Side-chain substitutions in a nanobody designed against a putative pre-16S rRNA nuclease

The target is a putative pre-16S rRNA nuclease from Brockia lithotrophica.

Target sequence: MGRVLALDVGTRTIGVAVSDPLGITAQGLETIFRRGGNEYARLLELLEKYEVTTVVIGYPRHLDGRPGETARQAEDVARFLAKRTDVEIVFWDERLTTQEALRALREAGASPARKKERKDVLAAQLLLDSYLRRRKGGTP

Starting nanobody, numbered sequentially along the chain and not by an antibody scheme: QVQLVESGGGLVQPRGSLRLSCAASGFTSDIIAMSWYRQAPGKEREMVSTIFSSSGSTNYSDSVKGRFTISRDNAKNTVYLHMNSLKPEDTAVYYCNANIINRNPWGQGTQVTVSS

In silico complex, binder last:
Amino acid sequence: MGRVLALDVGTRTIGVAVSDPLGITAQGLETIFRRGGNEYARLLELLEKYEVTTVVIGYPRHLDGRPGETARQAEDVARFLAKRTDVEIVFWDERLTTQEALRALREAGASPARKKERKDVLAAQLLLDSYLRRRKGGTP
Amino acid sequence: QVQLVESGGGLVQPRGSLRLSCAASGFTSDIIAMSWYRQAPGKEREMVSTIFSSSGSTNYSDSVKGRFTISRDNAKNTVYLHMNSLKPEDTAVYYCNANIINRNPWGQGTQVTVSS
């Protein structure tokens, strides 16, 4: 009955979004800057604060199905969480959410600097929204 | 579509050994990680071990660390759980699970019973 946390894992940052307690809506939360492992302490803090039970991790894939350039980073985060917590880990398709985030920021007139600042959080939010919608539509 | 089929369960004496197999078929290139879970009667399912396809990295629960080894045969698309020094508390149904983008399929499970 806990919340869902979504992660857009990059080489330098992790975009974070969280669901409401009922798992209906996605809210962008923050960007974690990856610095010598500090990101992992922050993730554990967020999991506890929001009583997270499921972590959705975007998995980068090329259109031909090959792992994308940050797939190892996503796997490393998943390995850490599996070692330190009991959360359920789900990998989710992010091929389109990053492009959707950038398109939305362009349509809102965001500057190049603001696009970078907000892209990771918006991508995580779109990823989470995609997961929540499909989970409801695909309920067994 | 990925299907997972476990095998190798059975009855074994304490301190014995057993090897479980999980054969994956279908679009196996989509698999990011494969895991073994177990569920003893009246208990919640728990993670036993995971192996990641890209890195080959492994993870083990504390209760099995040093006794169980997970491995993968890429040619056969099969993951193994080598169980040594078995104890009665290892008695459970063992399930194979795959992490696939957008899906987490499960096998049907295989019973492992360690007699006292």
């Amino acid at each position: 009955m806990g919340r869902v946390l979504a992660l857009d894992v990059g080489t330098r940052t992790i975009g974070v979004a969280v669901s409401d307690p009922l798992g209906i809506t996605a809210q962008g939360l923050e960007t974690i800057f990856r610095r010598g492992g500090n990101e992992y302490a922050r993730l554990l803090e967020l999991l506890e604060k929001y009583e997270v039970t499921t972590v959705v991790i975007g998995y980068p894939r090329h259109l031909d199905g090959r792992p994308g350039e940050t797939a190892r980073q996503a796997e490393d985060v998943a390995r850490f969480l599996a070692k330190r917590t009991d959360v359920e880990i789900v990998f989710w398709d992010e091929r389109l959410t990053t492009q959707e985030a950038l398109r939305a920021l362009r349509e809102a007139g965001a500057s190049p600097a603001r696009k970078k600042e907000r892209k990771d959080v918006l991508a995580a939010q779109l990823l989470l929204d995609s997961y929540l919608r499909r989970r409801k539509g695909g309920t067994p | 579509q990925v299907q997972l089929v476990e095998s190798g369960g059975g009855l074994v004496q304490p301190r014995g050994s057993l090897r479980l197999s999980c054969a994956a078929s279908g679009f196996t290139s989509d698999i990011i990680a494969m895991s073994w879970y177990r569920q003893a009667p009246g208990k919640e399912r728990e993670m036993v071990s995971t192996i990641f396809s890209s890195s080959g990295s492994t993870n083990y629960s504390d209760s099995v660390k040093g006794r169980f080894t997970i491995s993968r045969d890429n040619a056969k698309n099969t993951v193994y759980l080598h169980m040594n020094s078995l104890k009665p508390e290892d008695t459970a149904v063992y399930y194979c699970n795959a992490n696939i983008i957008n899906r987490n399929p499960w096998g049907q499970g295989t019973q492992v019973t360690v007699s006292s």

All structures here are predicted, and every statement about binding rests on a score computed from them, not on a measurement.

The first mutant carries F52T in CDR2 of the nanobody and is a poorer predicted binder than the starting design, which serves as the baseline. A large aromatic ring gives way to a small, polar side chain. Neither design has a reliably modelled position on the target, so the loss cannot be traced to a contact.

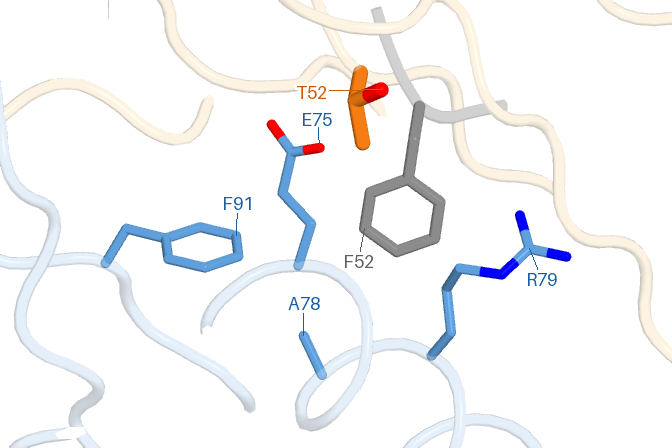
Binder substitution F52T with target E75, A78, R79 and F91, showing the old side chain in gray, the new one in orange and the target's residues in blue. Only one of the repeated predictions is pictured each time, with dashes for its possible hydrogen bonds; only those that persist from model to model count as bonds in the text.

N102V, in CDR3, is inferior to the baseline by the score. Valine is close to asparagine in size but lacks its hydrogen-bonding amide. The pose remains uncertain, leaving open whether that amide has a partner.

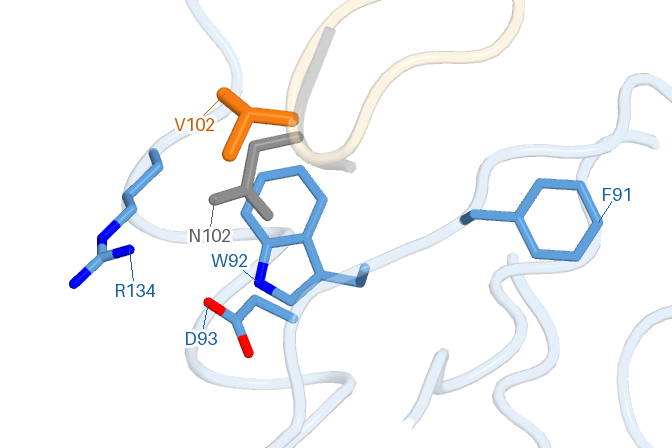
Binder substitution N102V with target F91, W92, D93 and R134.

With N59Y in CDR2, the nanobody is a poorer predicted binder. Tyrosine adds considerable bulk, but no dependable pose shows how it is accommodated.

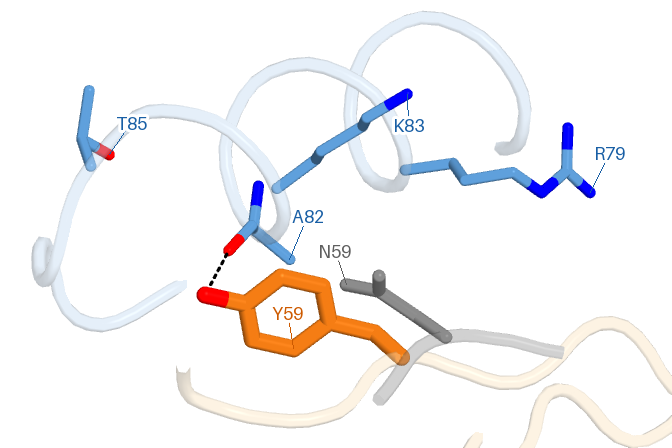
Binder substitution N59Y with target R79, A82, K83 and T85.

N59M, at the same position, is also inferior by the score, and its placement is equally unresolved. Since both a rigid ring and a flexible nonpolar chain fall short, the position may prefer a small, polar residue.

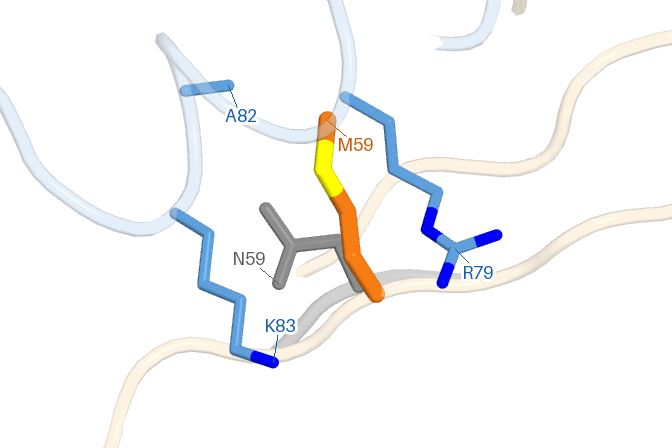
Binder substitution N59M with target R79, A82 and K83.

The CDR1 substitution I32E gives a poorer predicted binder. It replaces a hydrocarbon side chain with a carboxylate, which is generally costly to bury, although the models are too uncertain to establish burial here.

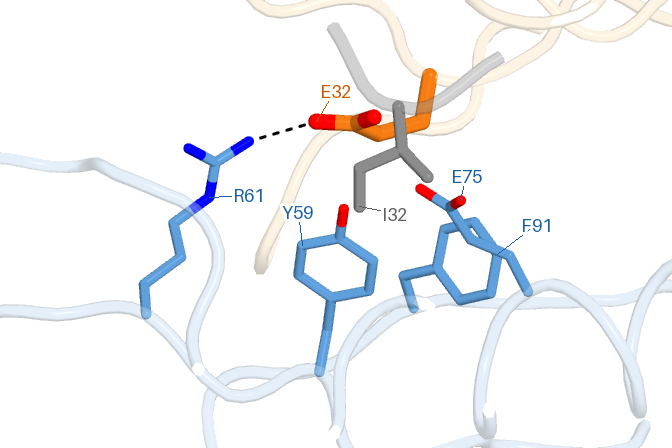
Binder substitution I32E with target Y59, R61, E75 and F91.

N102F returns to CDR3 and is inferior by the score, again without a trustworthy pose. A small and a large hydrophobic residue have now both fared worse than asparagine, which suggests that its polarity matters.

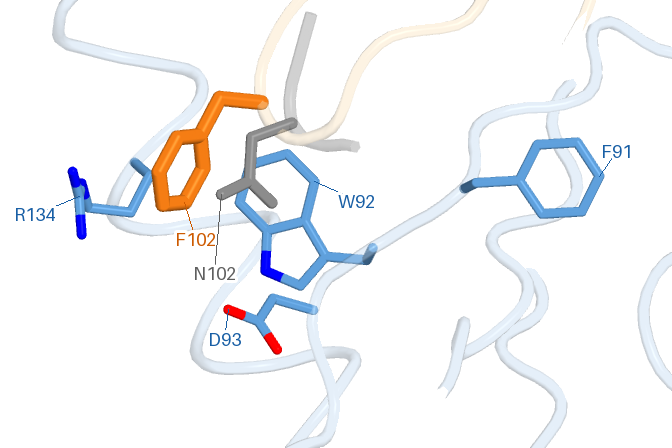
Binder substitution N102F with target F91, W92, D93 and R134.

The F52L mutant is a poorer predicted binder than the baseline. Leucine keeps the position hydrophobic but gives up the flat face of the ring. No contacts can be assigned to either residue.

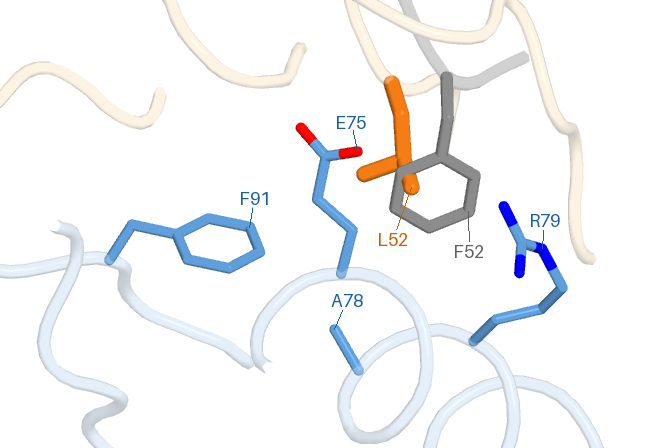
Binder substitution F52L with target E75, A78, R79 and F91.

T58W, in CDR2, leaves the score about unchanged and is not retained. The pose is still undefined, but tolerance of so large a side chain hints that this position is not tightly enclosed.

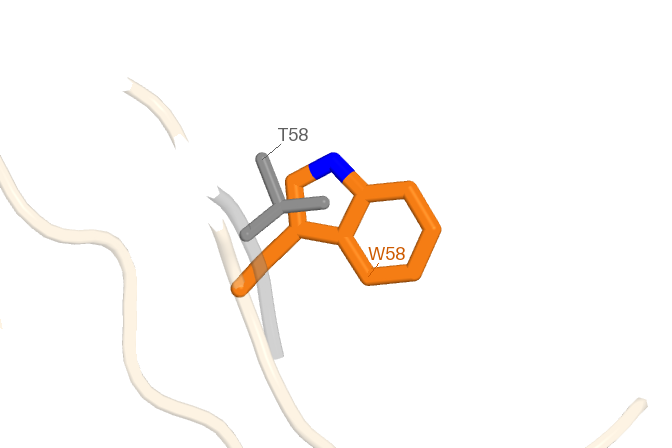
Binder substitution T58W, with no target residue close enough to be drawn.

With F52I, the design is inferior by the score and still lacks a settled pose. Isoleucine, like leucine, does not stand in for phenylalanine, so hydrophobicity alone seems insufficient here.

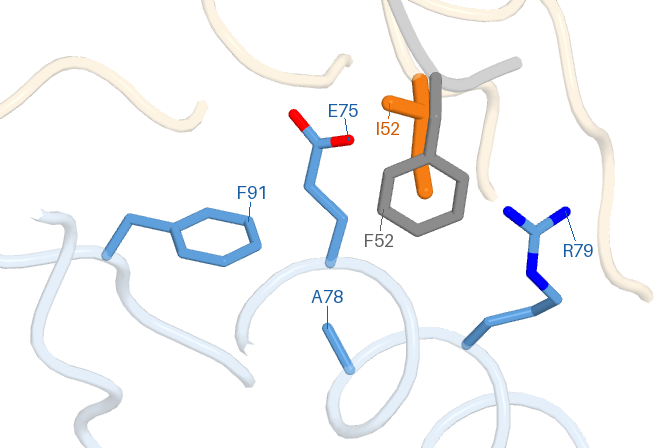
Binder substitution F52I with target E75, A78, R79 and F91.

N99I, in CDR3, yields a poorer predicted binder. A polar amide is exchanged for a branched hydrocarbon, and with neither design docked reliably, the contacts offer no explanation.

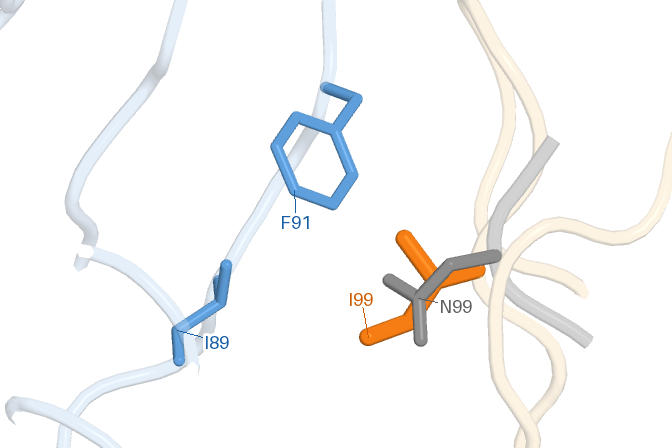
Binder substitution N99I with target I89 and F91.

The CDR3 substitution I101V is superior by the score and becomes the baseline. Whereas the isoleucine design has no dependable pose, this mutant adopts one, with V101 resting against target Y59, R61, W92 and D93. These are strand residues except for R61, which lies in a loop. Valine keeps the branched, nonpolar character of isoleucine but is one carbon shorter. It may therefore fit a site that the longer side chain crowds, though the earlier pose is too uncertain to demonstrate a clash.

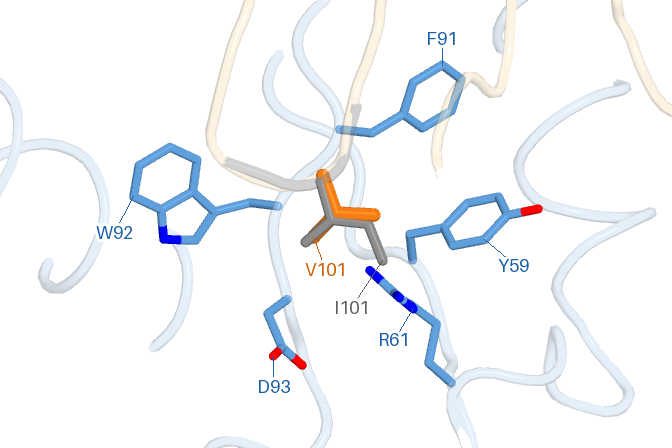
Binder substitution I101V with target Y59, R61, F91, W92 and D93.

N104R, made in CDR3 of the I101V baseline, gives a better predicted binder and is carried forward. The asparagine forms a hydrogen bond to the backbone of target I89. The arginine instead lies along the neighbouring strand residues E88 and V90 and forms a salt bridge with E88. Its long chain can cover nonpolar surface while presenting a positive charge to the glutamate, which plausibly accounts for the gain. Elsewhere, a hydrogen bond between binder S55 and target R79 is lost, so the improvement comes despite a cost in CDR2.

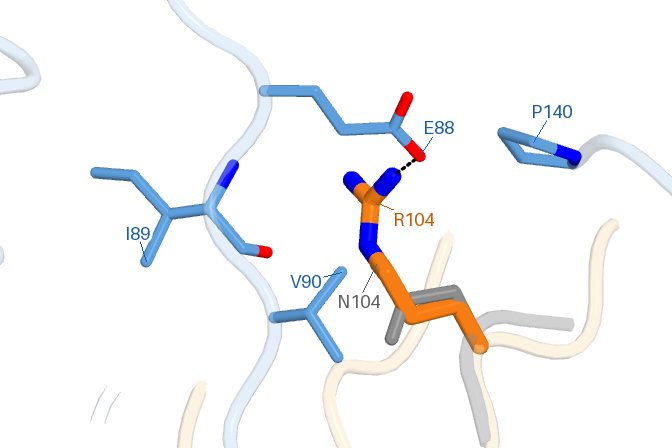
Binder substitution N104R with target E88, I89, V90 and P140.

F52L, now made on the baseline carrying I101V and N104R, is a far poorer predicted binder. In that baseline, F52 lies against E75, A78 and R79 on a target helix, and with leucine the complex can no longer be modelled with confidence. The ring probably covers the small alanine and the nonpolar stems of its charged neighbours in a way that leucine cannot. This would also fit the earlier losses with threonine, leucine and isoleucine.

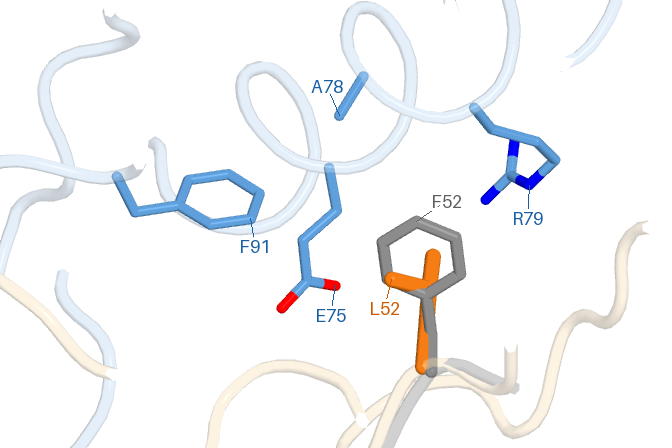
Binder substitution F52L with target E75, A78, R79 and F91.

With S55D in CDR2, the mutant is far superior by the score and becomes the baseline. Serine only grazes target R79, whereas aspartate sits against it and forms a salt bridge. A negative charge complements this helix arginine and likely holds it more firmly than a neutral hydroxyl can. In CDR3, binder V101 also gains contact with target F91, so part of the benefit may come from better seating of the nanobody as a whole.

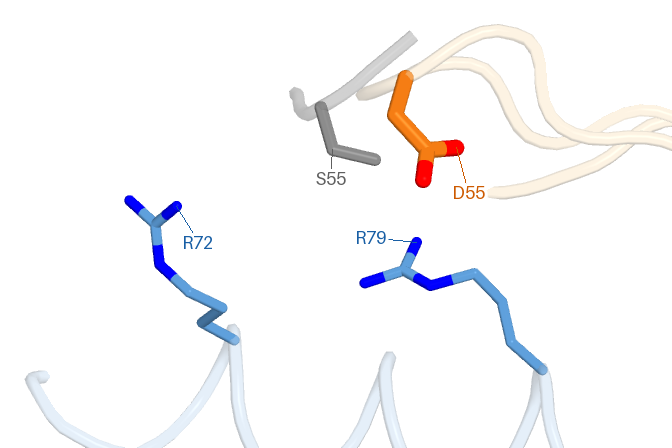
Binder substitution S55D with target R72 and R79.

F52Y makes the nanobody a far poorer predicted binder. In the current baseline the phenylalanine is in close contact with target A78, R79 and A82, but tyrosine only brushes A78 and R79. Binder S57 gains a hydrogen bond to R79, while V101 loses its contact with target F91. The added hydroxyl seems to be unwelcome on this alanine-lined surface, whether through its length or its polarity, and the new hydrogen bond does not compensate. An aromatic ring as such is therefore not enough.

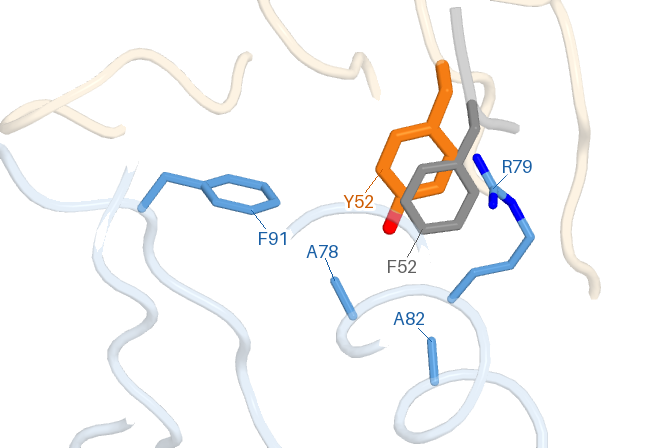
Binder substitution F52Y with target A78, R79, A82 and F91.

The CDR1 mutant S29D is about equal to the baseline by the score and is not adopted. Neither serine nor aspartate makes a persistent contact with the target. In contrast to the aspartate at binder position 55, this one finds no partner, which probably explains why its charge makes little difference.

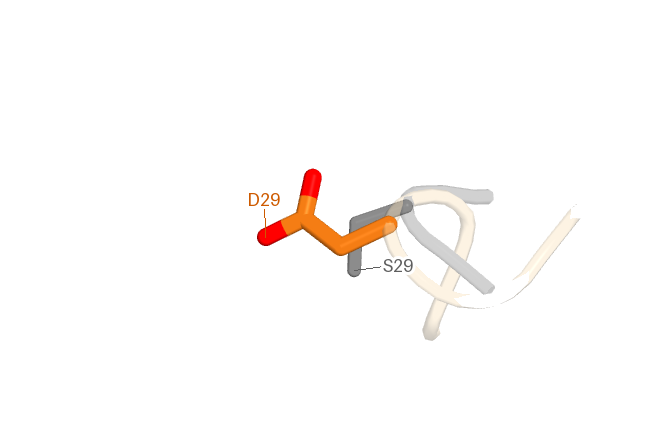
Binder substitution S29D, with no target residue close enough to be drawn.

At the adjacent position, D30G is far inferior by the score. The aspartate makes only a marginal contact with target R61, and glycine makes no lasting contact at all. So slight a change in contacts does not explain so large a loss. The aspartate may attract the arginine at a distance, or glycine may make CDR1 too flexible, but neither possibility is established.

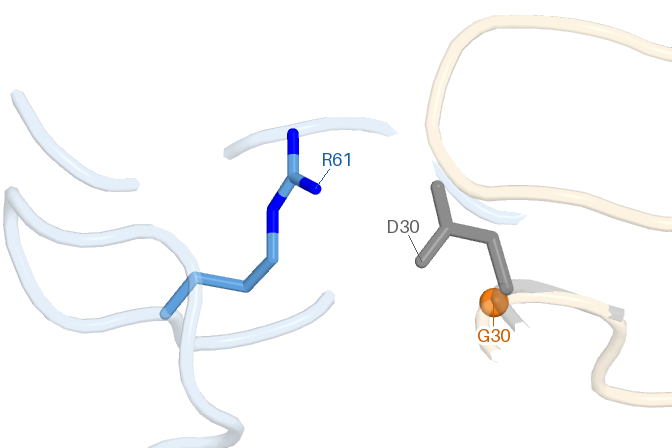
Binder substitution D30G with target R61.

The best design overall carries I101V, N104R and S55D. It is a far better predicted binder than the starting nanobody, although its interface is modelled with only moderate confidence.

Final sequence: QVQLVESGGGLVQPRGSLRLSCAASGFTSDIIAMSWYRQAPGKEREMVSTIFSSDGSTNYSDSVKGRFTISRDNAKNTVYLHMNSLKPEDTAVYYCNANIVNRRPWGQGTQVTVSS

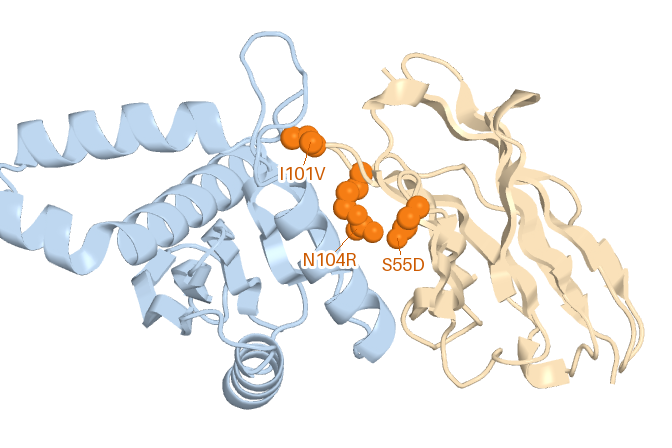
The final complex, with the target in pale blue, the binder in pale orange and the side chains that differ from the start as orange spheres.

The predictions favor a binder that engages the target's strands and a nearby helix together. On the strands, CDR3 does best with a compact hydrophobic residue, V101, against target Y59, R61, F91, W92 and D93. It also benefits from a long, positive one, R104, which pairs with target E88, covers V90 and, in the final model, hydrogen-bonds to the backbone of I89. Binder N99 likewise bonds to the I89 backbone and touches F91. Binder N102 rests on target W92 and bonds to the backbone of D93, while its own backbone pairs with that of F91. These polar contacts may explain why hydrophobic replacements of either asparagine fare worse, although those mutants were made before a pose emerged.

On the helix, the predictions favor phenylalanine at binder position 52, over target A78, R79 and A82, and a negative charge at position 55 to meet R79. Binder S54, which is never varied, hydrogen-bonds to target E75 and R79. Binder N59 lies against target A82 and K83, and the nonpolar I32 of CDR1 spans strand and helix by touching target Y59, F91 and E75.

The changes to avoid, by these predictions, are threonine, leucine, isoleucine or tyrosine at binder position 52, hydrophobic residues at 99 and 102, tyrosine or methionine at 59, glutamate at 32 and glycine at 30. The substitutions tried at 29 and 58 make little difference. Added charge is predicted to help where it meets an opposite charge on the target, at R79 and E88.